Engineer: The target is an AP2/ERF domain-containing protein from Bacteroidota: MEKKGRPATKPPTLKEGFYLEVRSKGSSTGVKIRRDTKAEMEFAVRQYEKSKTVTYLGEVKAGRWVDGKNAGKKT

The starting nanobody is: EVQLVESGGGLVQAGGSLRLFCAASGFTSNVYDDAWLRQAPGKRREWVALIGLFGSTKYADSVKDRFTISRDNAKNTVSLQMNSLKPEDTAIYFCARRLRGGNWLWGQGTQVTVSS

Co-folded model of the target and the binder:
Amino acid sequence: MEKKGRPATKPPTLKEGFYLEVRSKGSSTGVKIRRDTKAEMEFAVRQYEKSKTVTYLGEVKAGRWVDGKNAGKKT
Amino acid sequence: EVQLVESGGGLVQAGGSLRLFCAASGFTSNVYDDAWLRQAPGKRREWVALIGLFGSTKYADSVKDRFTISRDNAKNTVSLQMNSLKPEDTAIYFCARRLRGGNWLWGQGTQVTVSS
């Protein structure tokens, strides 16, 4: 690993994986939850939705959101 | 208020095709399982097709390879393409969506009648 040259003027990319936003009722912001696979993300959705407001943010690949709420955006 | 509205039903000859549509409105989540069910006269309502959060699909054996469920998240629509229709496919078809907590909401249904 090595870092060189330019200062970190571009934000770090998010780790590849599937992301869910989990918010308590009444909150305008929440926490991001990451899972490695679709199956694990589907399980997470079913668990968190019991008591929280959940929004599927998307899958991150190569610094971009490929589906979900953030589809098409850069991380 | 959440709502599912089915359309596209009608009368068709055996061997023909129909495409059903389900318009979803009022939902604030983007994490849905969707399904089509049907109920023939005198019979229990049965699952026909499911589409999961990530687009995986399952079908009843009686419709496999003839029916295709699909979903367009941008348009908030779920569709059922029905090919090679048989008289035994005659039923009221319902669109359904899984709510928070595992219960399912479905609409009023659309009639499909397949004549021999």
């Amino acid at each position: 690993m090595e870092k060189k040259g330019r200062p970190a003027t571009k934000p770090p990319t998010l780790k590849e994986g599937f992301y869910l936003e989990v918010r308590s009722k009444g909150s305008s912001t929440g926490v991001k939850i990451r899972r490695d696979t679709k199956a694990e993300m589907e399980f997470a959705v079913r668990q968190y939705e019991k008591s929280k407001t959940v929004t599927y943010l998307g899958e991150v690949k190569a610094g971009r959101w490929v589906d979900g709420k953030n589809a098409g955006k850069k991380t | 208020e959440v709502q599912l509205v089915e359309s596209g039903g009608g009368l068709v000859q055996a061997g023909g095709s129909l495409r059903l549509f389900c318009a979803a409105s009022g939902f604030t989540s983007n994490v849905y399982d969707d399904a089509w069910l049907r109920q023939a006269p005198g019979k229990r309502r049965e699952w026909v097709a499911l589409i999961g959060l990530f687009g995986s699909t399952k079908y009843a054996d009686s419709v496999k390879d003839r029916f295709t469920i699909s979903r367009d998240n941008a348009k908030n629509t779920v569709s059922l393409q029905m090919n090679s229709l048989k008289p035994e496919d005659t039923a009221i078809y319902f669109c359904a969506r899984r709510l928070r907590g595992g219960n399912w909401l479905w609409g009023q249904g659309t009639q499909v009648t397949v004549s021999s």

Analyst: Every structure and outcome here comes from a predictive model, and real binding may differ.

Engineer: Numbering each chain sequentially, what do R100P and G101P do in the binder's CDR3?

Analyst: The modelled interface improves, and this pair becomes the baseline. Arg100 gives up a hydrogen bond to the backbone of target Lys52, while Pro100 rests against target Glu49 and Pro101 grazes Glu49 and Lys50. Proline restricts backbone motion, so a stiffer loop may suit this helix, though neither substitution can be credited alone.

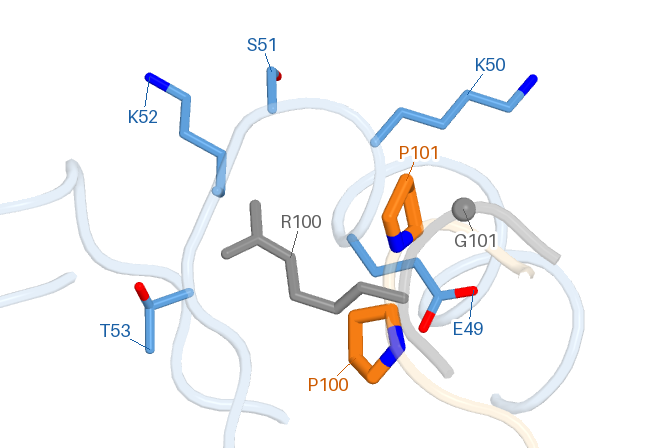
R100P and G101P beside target Glu49 to Thr53, with old side chains gray, new ones orange and target residues blue. Here and below, any dashes link polar atoms that lie close in one sampled model; some don't hold up in repeat predictions, and the text doesn't count them.

Engineer: What about V31I in CDR1 with G52S in CDR2?

Analyst: The predicted interface is essentially unchanged, so the baseline stays. Ile31 keeps valine's contacts with target Val45, Val54 and Tyr56 and also reaches Thr55. Ser52 hydrogen-bonds to target Glu42, which glycine only brushes. These added contacts bring no evident benefit.

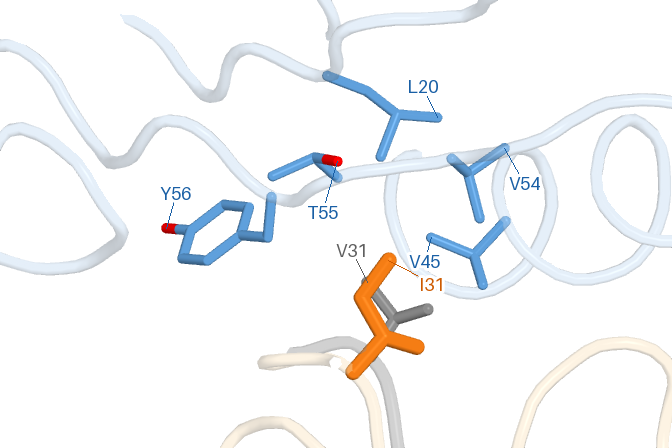
V31I among target Leu20, Val45, Val54, Thr55 and Tyr56.

Engineer: And D33S, F54L and G102L, one in each CDR?

Analyst: That is a predicted loss. Ser33 escapes aspartate's repulsion from target Glu42 but forfeits its salt bridge to Arg46, and Leu102 makes no lasting contact. Leu54 still occupies phenylalanine's site among target Lys38, Met41, Glu42 and Tyr56, and CDR2 even gains hydrogen bonds to Glu42. The missing salt bridge may outweigh those additions.

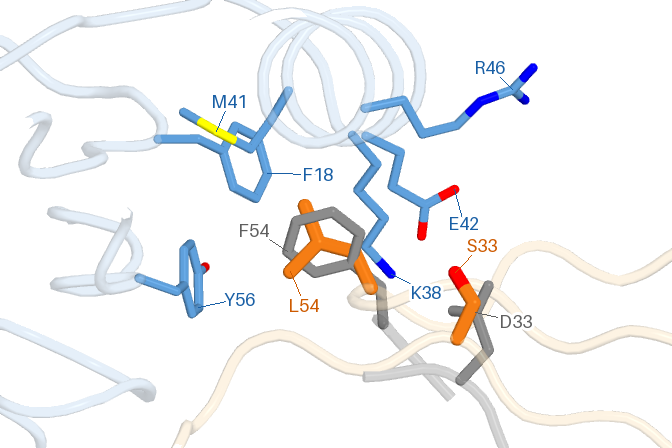
F54L and D33S with target Phe18, Lys38, Met41, Glu42, Arg46 and Tyr56.

Engineer: Suppose the binder takes D33I and P101G.

Analyst: The modelled interface deteriorates sharply. Ile33 lies against target Arg46 but cannot pair with its charge. Gly101 forms a backbone hydrogen bond with target Glu49, yet binder Pro100 comes away from that residue and Arg98 from Arg46. A lost charge pair and a looser loop could both contribute.

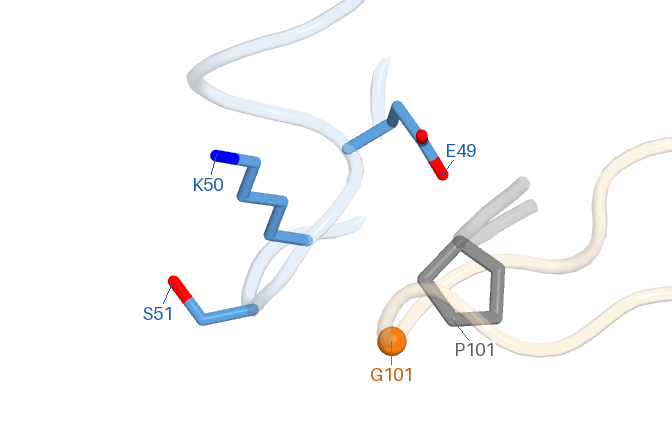
P101G near target Glu49, Lys50 and Ser51.

Engineer: How do N30Q, F54Y and P100H fare?

Analyst: They give a large predicted loss, with no reliable placement of the nanobody. In the baseline, Asn30 hydrogen-bonds to the backbone of target Tyr56, Phe54 sits against that residue, and Pro100 meets Glu49. A longer amide, an added hydroxyl or a freer backbone might each disturb these contacts.

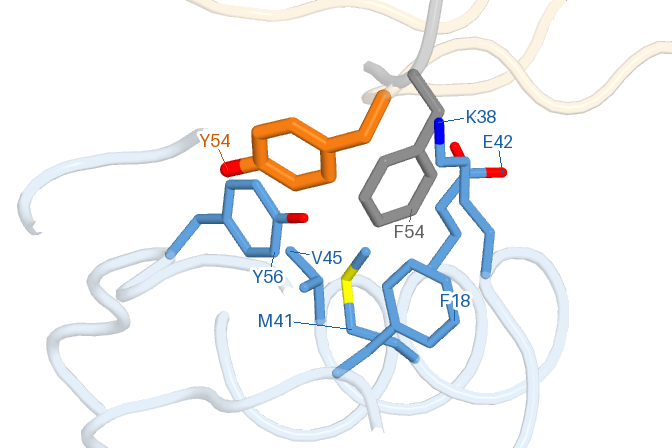
F54Y amid target Phe18, Lys38, Met41, Glu42, Val45 and Tyr56.

Engineer: What if the side chains shrink, with D33S, F54V and P100A?

Analyst: The modelled interface deteriorates badly, and the binding position becomes uncertain. Serine cannot replace the salt bridge to target Arg46, valine offers Met41 and Tyr56 less surface than phenylalanine, and alanine lacks proline's rigidity. All the binder's CDRs plausibly lose support together.

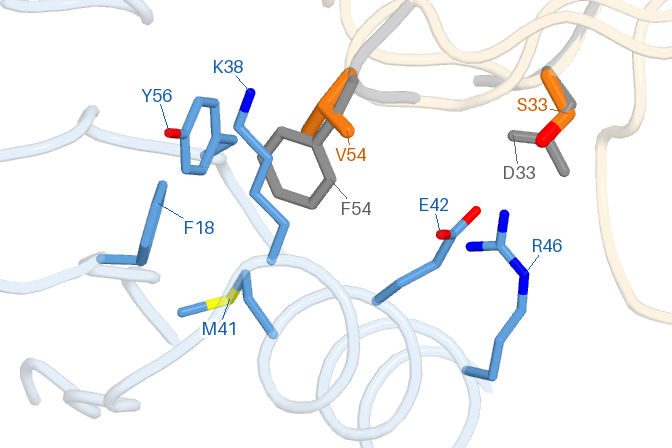
F54V and D33S overlaid on the baseline pose, near target Met41, Glu42, Arg46 and Tyr56.

Engineer: Does enlarging CDR2 residues with G52D and F54W change things?

Analyst: The predicted loss is large, and no dependable pose emerges. Binder Gly52 lies beside target Glu42, so aspartate would probably bring like charges together. Tryptophan may also be too broad for the site that holds Phe54.

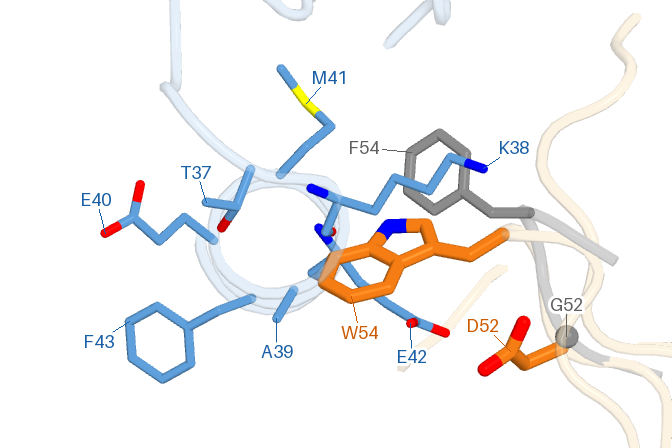
F54W and G52D superimposed on the baseline pose, alongside target Thr37 to Phe43.

Engineer: Take V31L, S56D and N103D.

Analyst: The modelled interface deteriorates severely, leaving the docking unresolved. Leucine branches differently from Val31 and may fit less well against target Val45, Val54 and Tyr56. Binder Ser56 and Asn103 have no stable target contacts to lose, though added negative charge could be unwelcome near the target's glutamates.

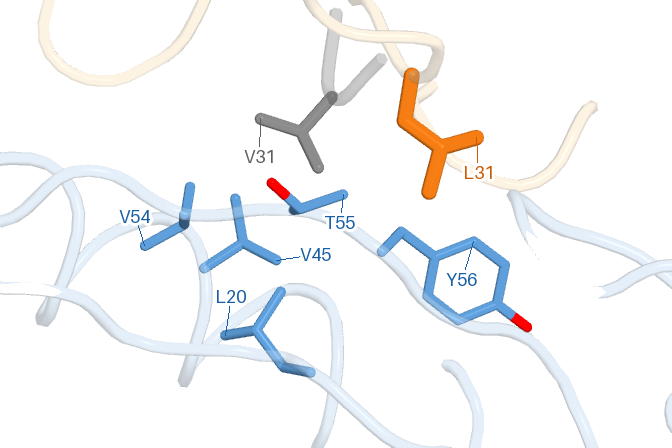
V31L laid onto the baseline pose, near target Leu20, Val45, Val54, Thr55 and Tyr56.

Engineer: What happens when V31I is paired with P101G?

Analyst: This step is a predicted loss. Ile31 again adds contact with target Thr55, while Gly101 only skims Glu49 and binder Pro100 stops packing against it. Since V31I appears earlier in a neutral pair, suspicion falls on the glycine, which may let CDR3 slacken.

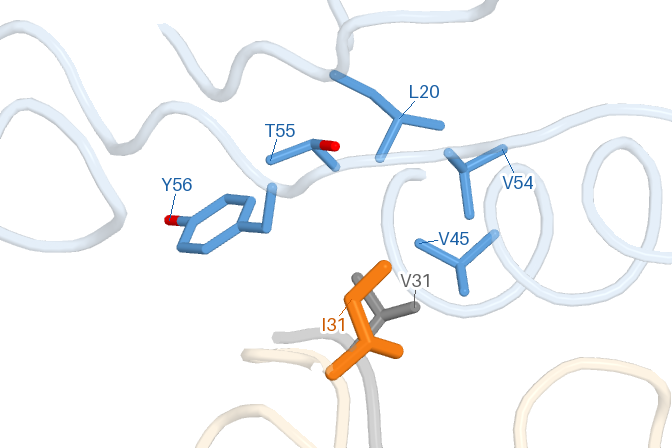
V31I with target Leu20, Val45, Val54, Thr55 and Tyr56.

Engineer: How about D33Y with P100K?

Analyst: The modelled interface deteriorates markedly. Tyr33 makes only glancing contact with target Glu42 and Arg46, so the salt bridge goes. Lys100 finds no steady partner, although target Glu49 is nearby and binder Pro101 now leans on it. Binder Arg98 also stops packing against Arg46. A positive charge seemingly needs the right placement to help.

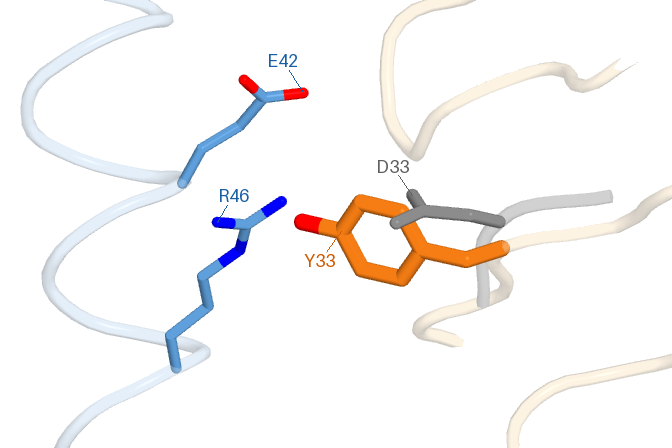
D33Y facing target Glu42 and Arg46.

Engineer: And R98Y with P101E, both in CDR3?

Analyst: A large predicted loss follows, without a trustworthy pose. Binder Arg98 sits close to the like charge of target Arg46, but it also forms a salt bridge with Glu49. Tyrosine cannot supply that charge, and Glu101 would put another acid near Glu49, probably turning attraction into repulsion.

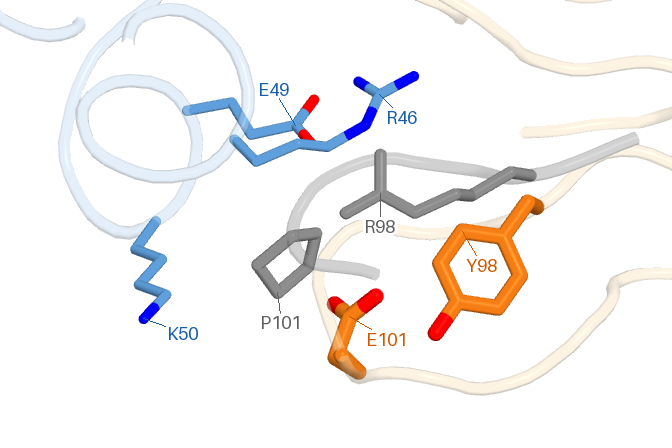
R98Y and P101E by target Arg46, Glu49 and Lys50.

Engineer: What comes of R98L, P101G and G102Q?

Analyst: The modelled interface deteriorates. Leu98 keeps the packing against target Arg46 and removes the charge conflict, but loses the salt bridge to Glu49. The Gly101 backbone and Gln102 both hydrogen-bond to Glu49, and CDR1 adds bonds to target Val54 and Arg46. These apparently fail to make up for the arginine and proline.

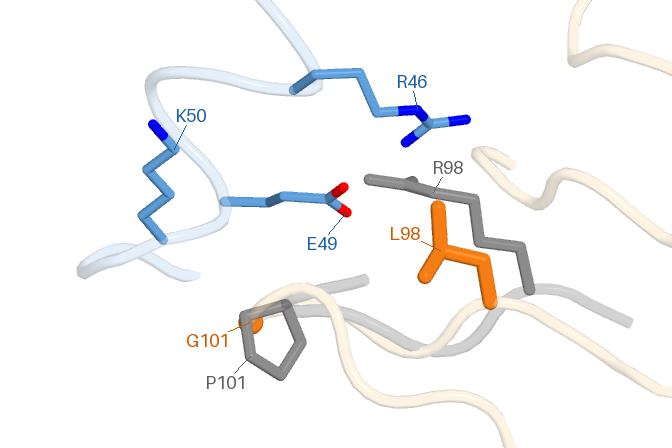
R98L and P101G next to target Arg46, Glu49 and Lys50.

Engineer: Consider G52Y, L53E and G102P.

Analyst: The predicted loss is heavy, and the complex has no well-defined arrangement. Binder Gly52 and Leu53 both lightly touch target Glu42, so tyrosine might crowd it and glutamate repel it. Proline at binder position 102 would also remove a backbone hydrogen-bond donor near target Glu49.

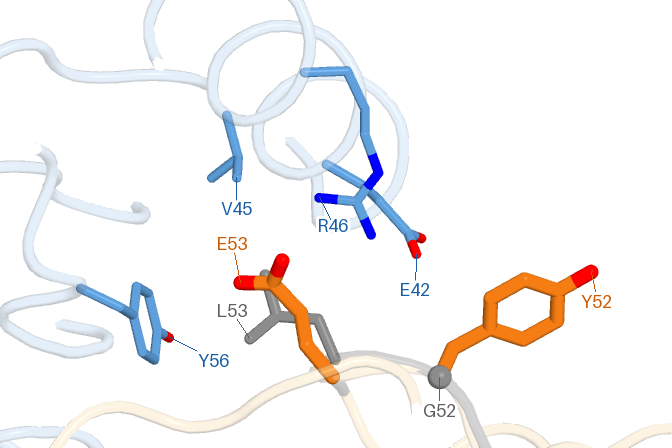
L53E and G52Y placed on the baseline pose, with target Glu42, Val45, Arg46 and Tyr56.

Engineer: Where do S29I and L53Y lead?

Analyst: To a large predicted loss, with the nanobody's placement in doubt. Binder Ser29 has no persistent target contact, and Leu53 only grazes target Glu42 and Val45. Tyrosine could be too bulky there, but such faint contacts do not explain the result.

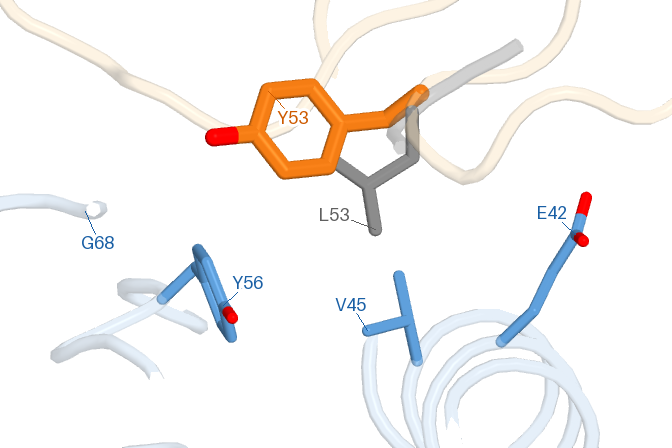
L53Y with target Glu42, Val45, Tyr56 and Gly68.

Engineer: What of L53V, R98K and P101L?

Analyst: The modelled interface deteriorates steeply, and no convincing pose remains. Lysine preserves the charge of Arg98 but lacks its reach and flat guanidinium group, which may matter for pairing with target Glu49. Leu101 removes a backbone restraint and Val53 shortens a peripheral side chain, so the cause stays open.

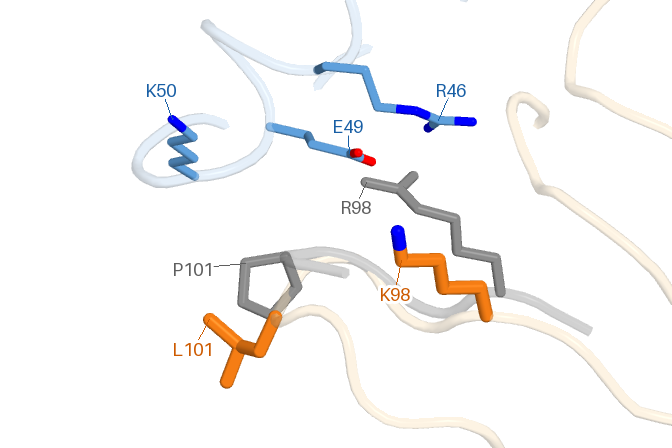
R98K and P101L near target Arg46, Glu49 and Lys50.

Engineer: How does the binder respond to S29K, D33A and F54D?

Analyst: With a large predicted loss and no settled docking. Lys29 replaces a residue without steady contacts, and Ala33 cannot pair with target Arg46. Asp54 would swap a ring that packs against target Met41 and Tyr56 for an acid beside Glu42, probably a poor match.

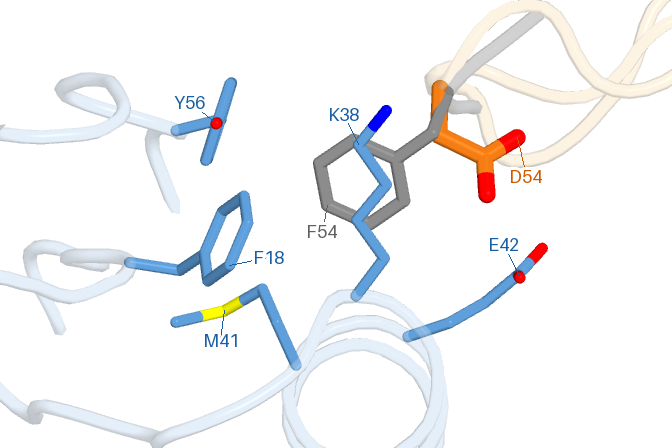
F54D overlaid on the baseline pose, among target Phe18, Lys38, Met41, Glu42 and Tyr56.

Engineer: And S29F, D33R and G52T?

Analyst: The predicted gain is large, making this the new baseline. Arg33 packs along target Arg46 and forms a salt bridge with Glu49, replacing aspartate's bridge to Arg46 and its repulsion from Glu42. Thr52 both hydrogen-bonds to and packs against Glu42, while Phe29 makes no stable target contact.

Elsewhere in the binder, Arg98 moves clear of target Arg46, Leu53 meets target Tyr56, and Pro101 settles against target Ser51 and Lys52. Better charge matching is a plausible reason, but the substitutions arrive together and none is isolated.

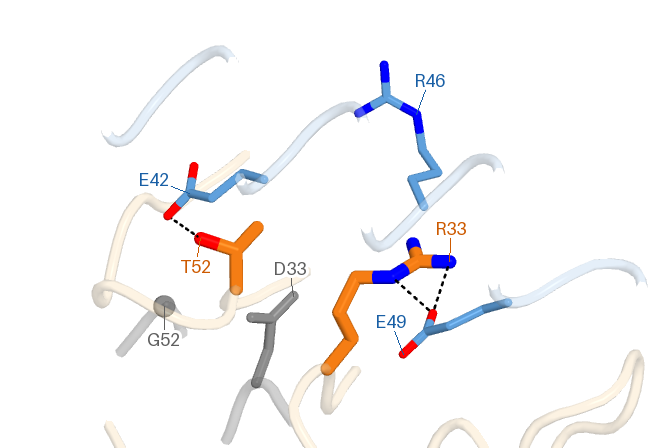
D33R and G52T with target Glu42, Arg46 and Glu49.

Engineer: Which design is best overall?

Analyst: The one carrying S29F, D33R, G52T, R100P and G101P, whose confidently modelled interface is a large predicted gain over the start: EVQLVESGGGLVQAGGSLRLFCAASGFTFNVYRDAWLRQAPGKRREWVALITLFGSTKYADSVKDRFTISRDNAKNTVSLQMNSLKPEDTAIYFCARRLPPGNWLWGQGTQVTVSS

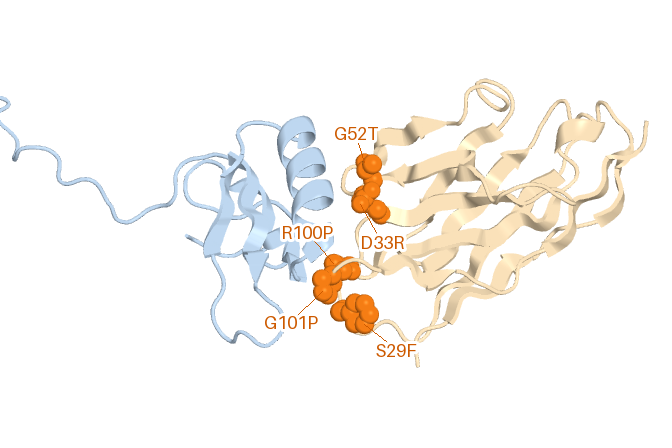
The final complex, with the target pale blue, the binder pale orange and side chains that differ from the start as orange spheres.

Engineer: What does this target want from a binder?

Analyst: The predictions favor positive charge directed at target Glu49, supplied by binder Arg33 and Arg98, and small hydroxyl side chains at target Glu42, supplied by Thr52 and Ser56. They also favor nonpolar packing around target Tyr56. Binder Phe54 fits among target Phe18, Lys38, Met41, Glu42 and Tyr56, with Leu53 alongside, while binder Tyr32 covers target Val54 to Tyr56 and hydrogen-bonds to the backbone there. In CDR3, Pro100 and Pro101 likely steady the loop, and the Gly102 backbone bonds to target Glu49 and Lys50.

The predictions disfavor acids near Glu42 or Glu49, neutral residues at binder position 33, bulky ones at 52, and replacing Phe54, Arg98 or either proline. Every step combines substitutions, so these preferences are inferences, and extra hydrogen bonds alone do not ensure a predicted gain.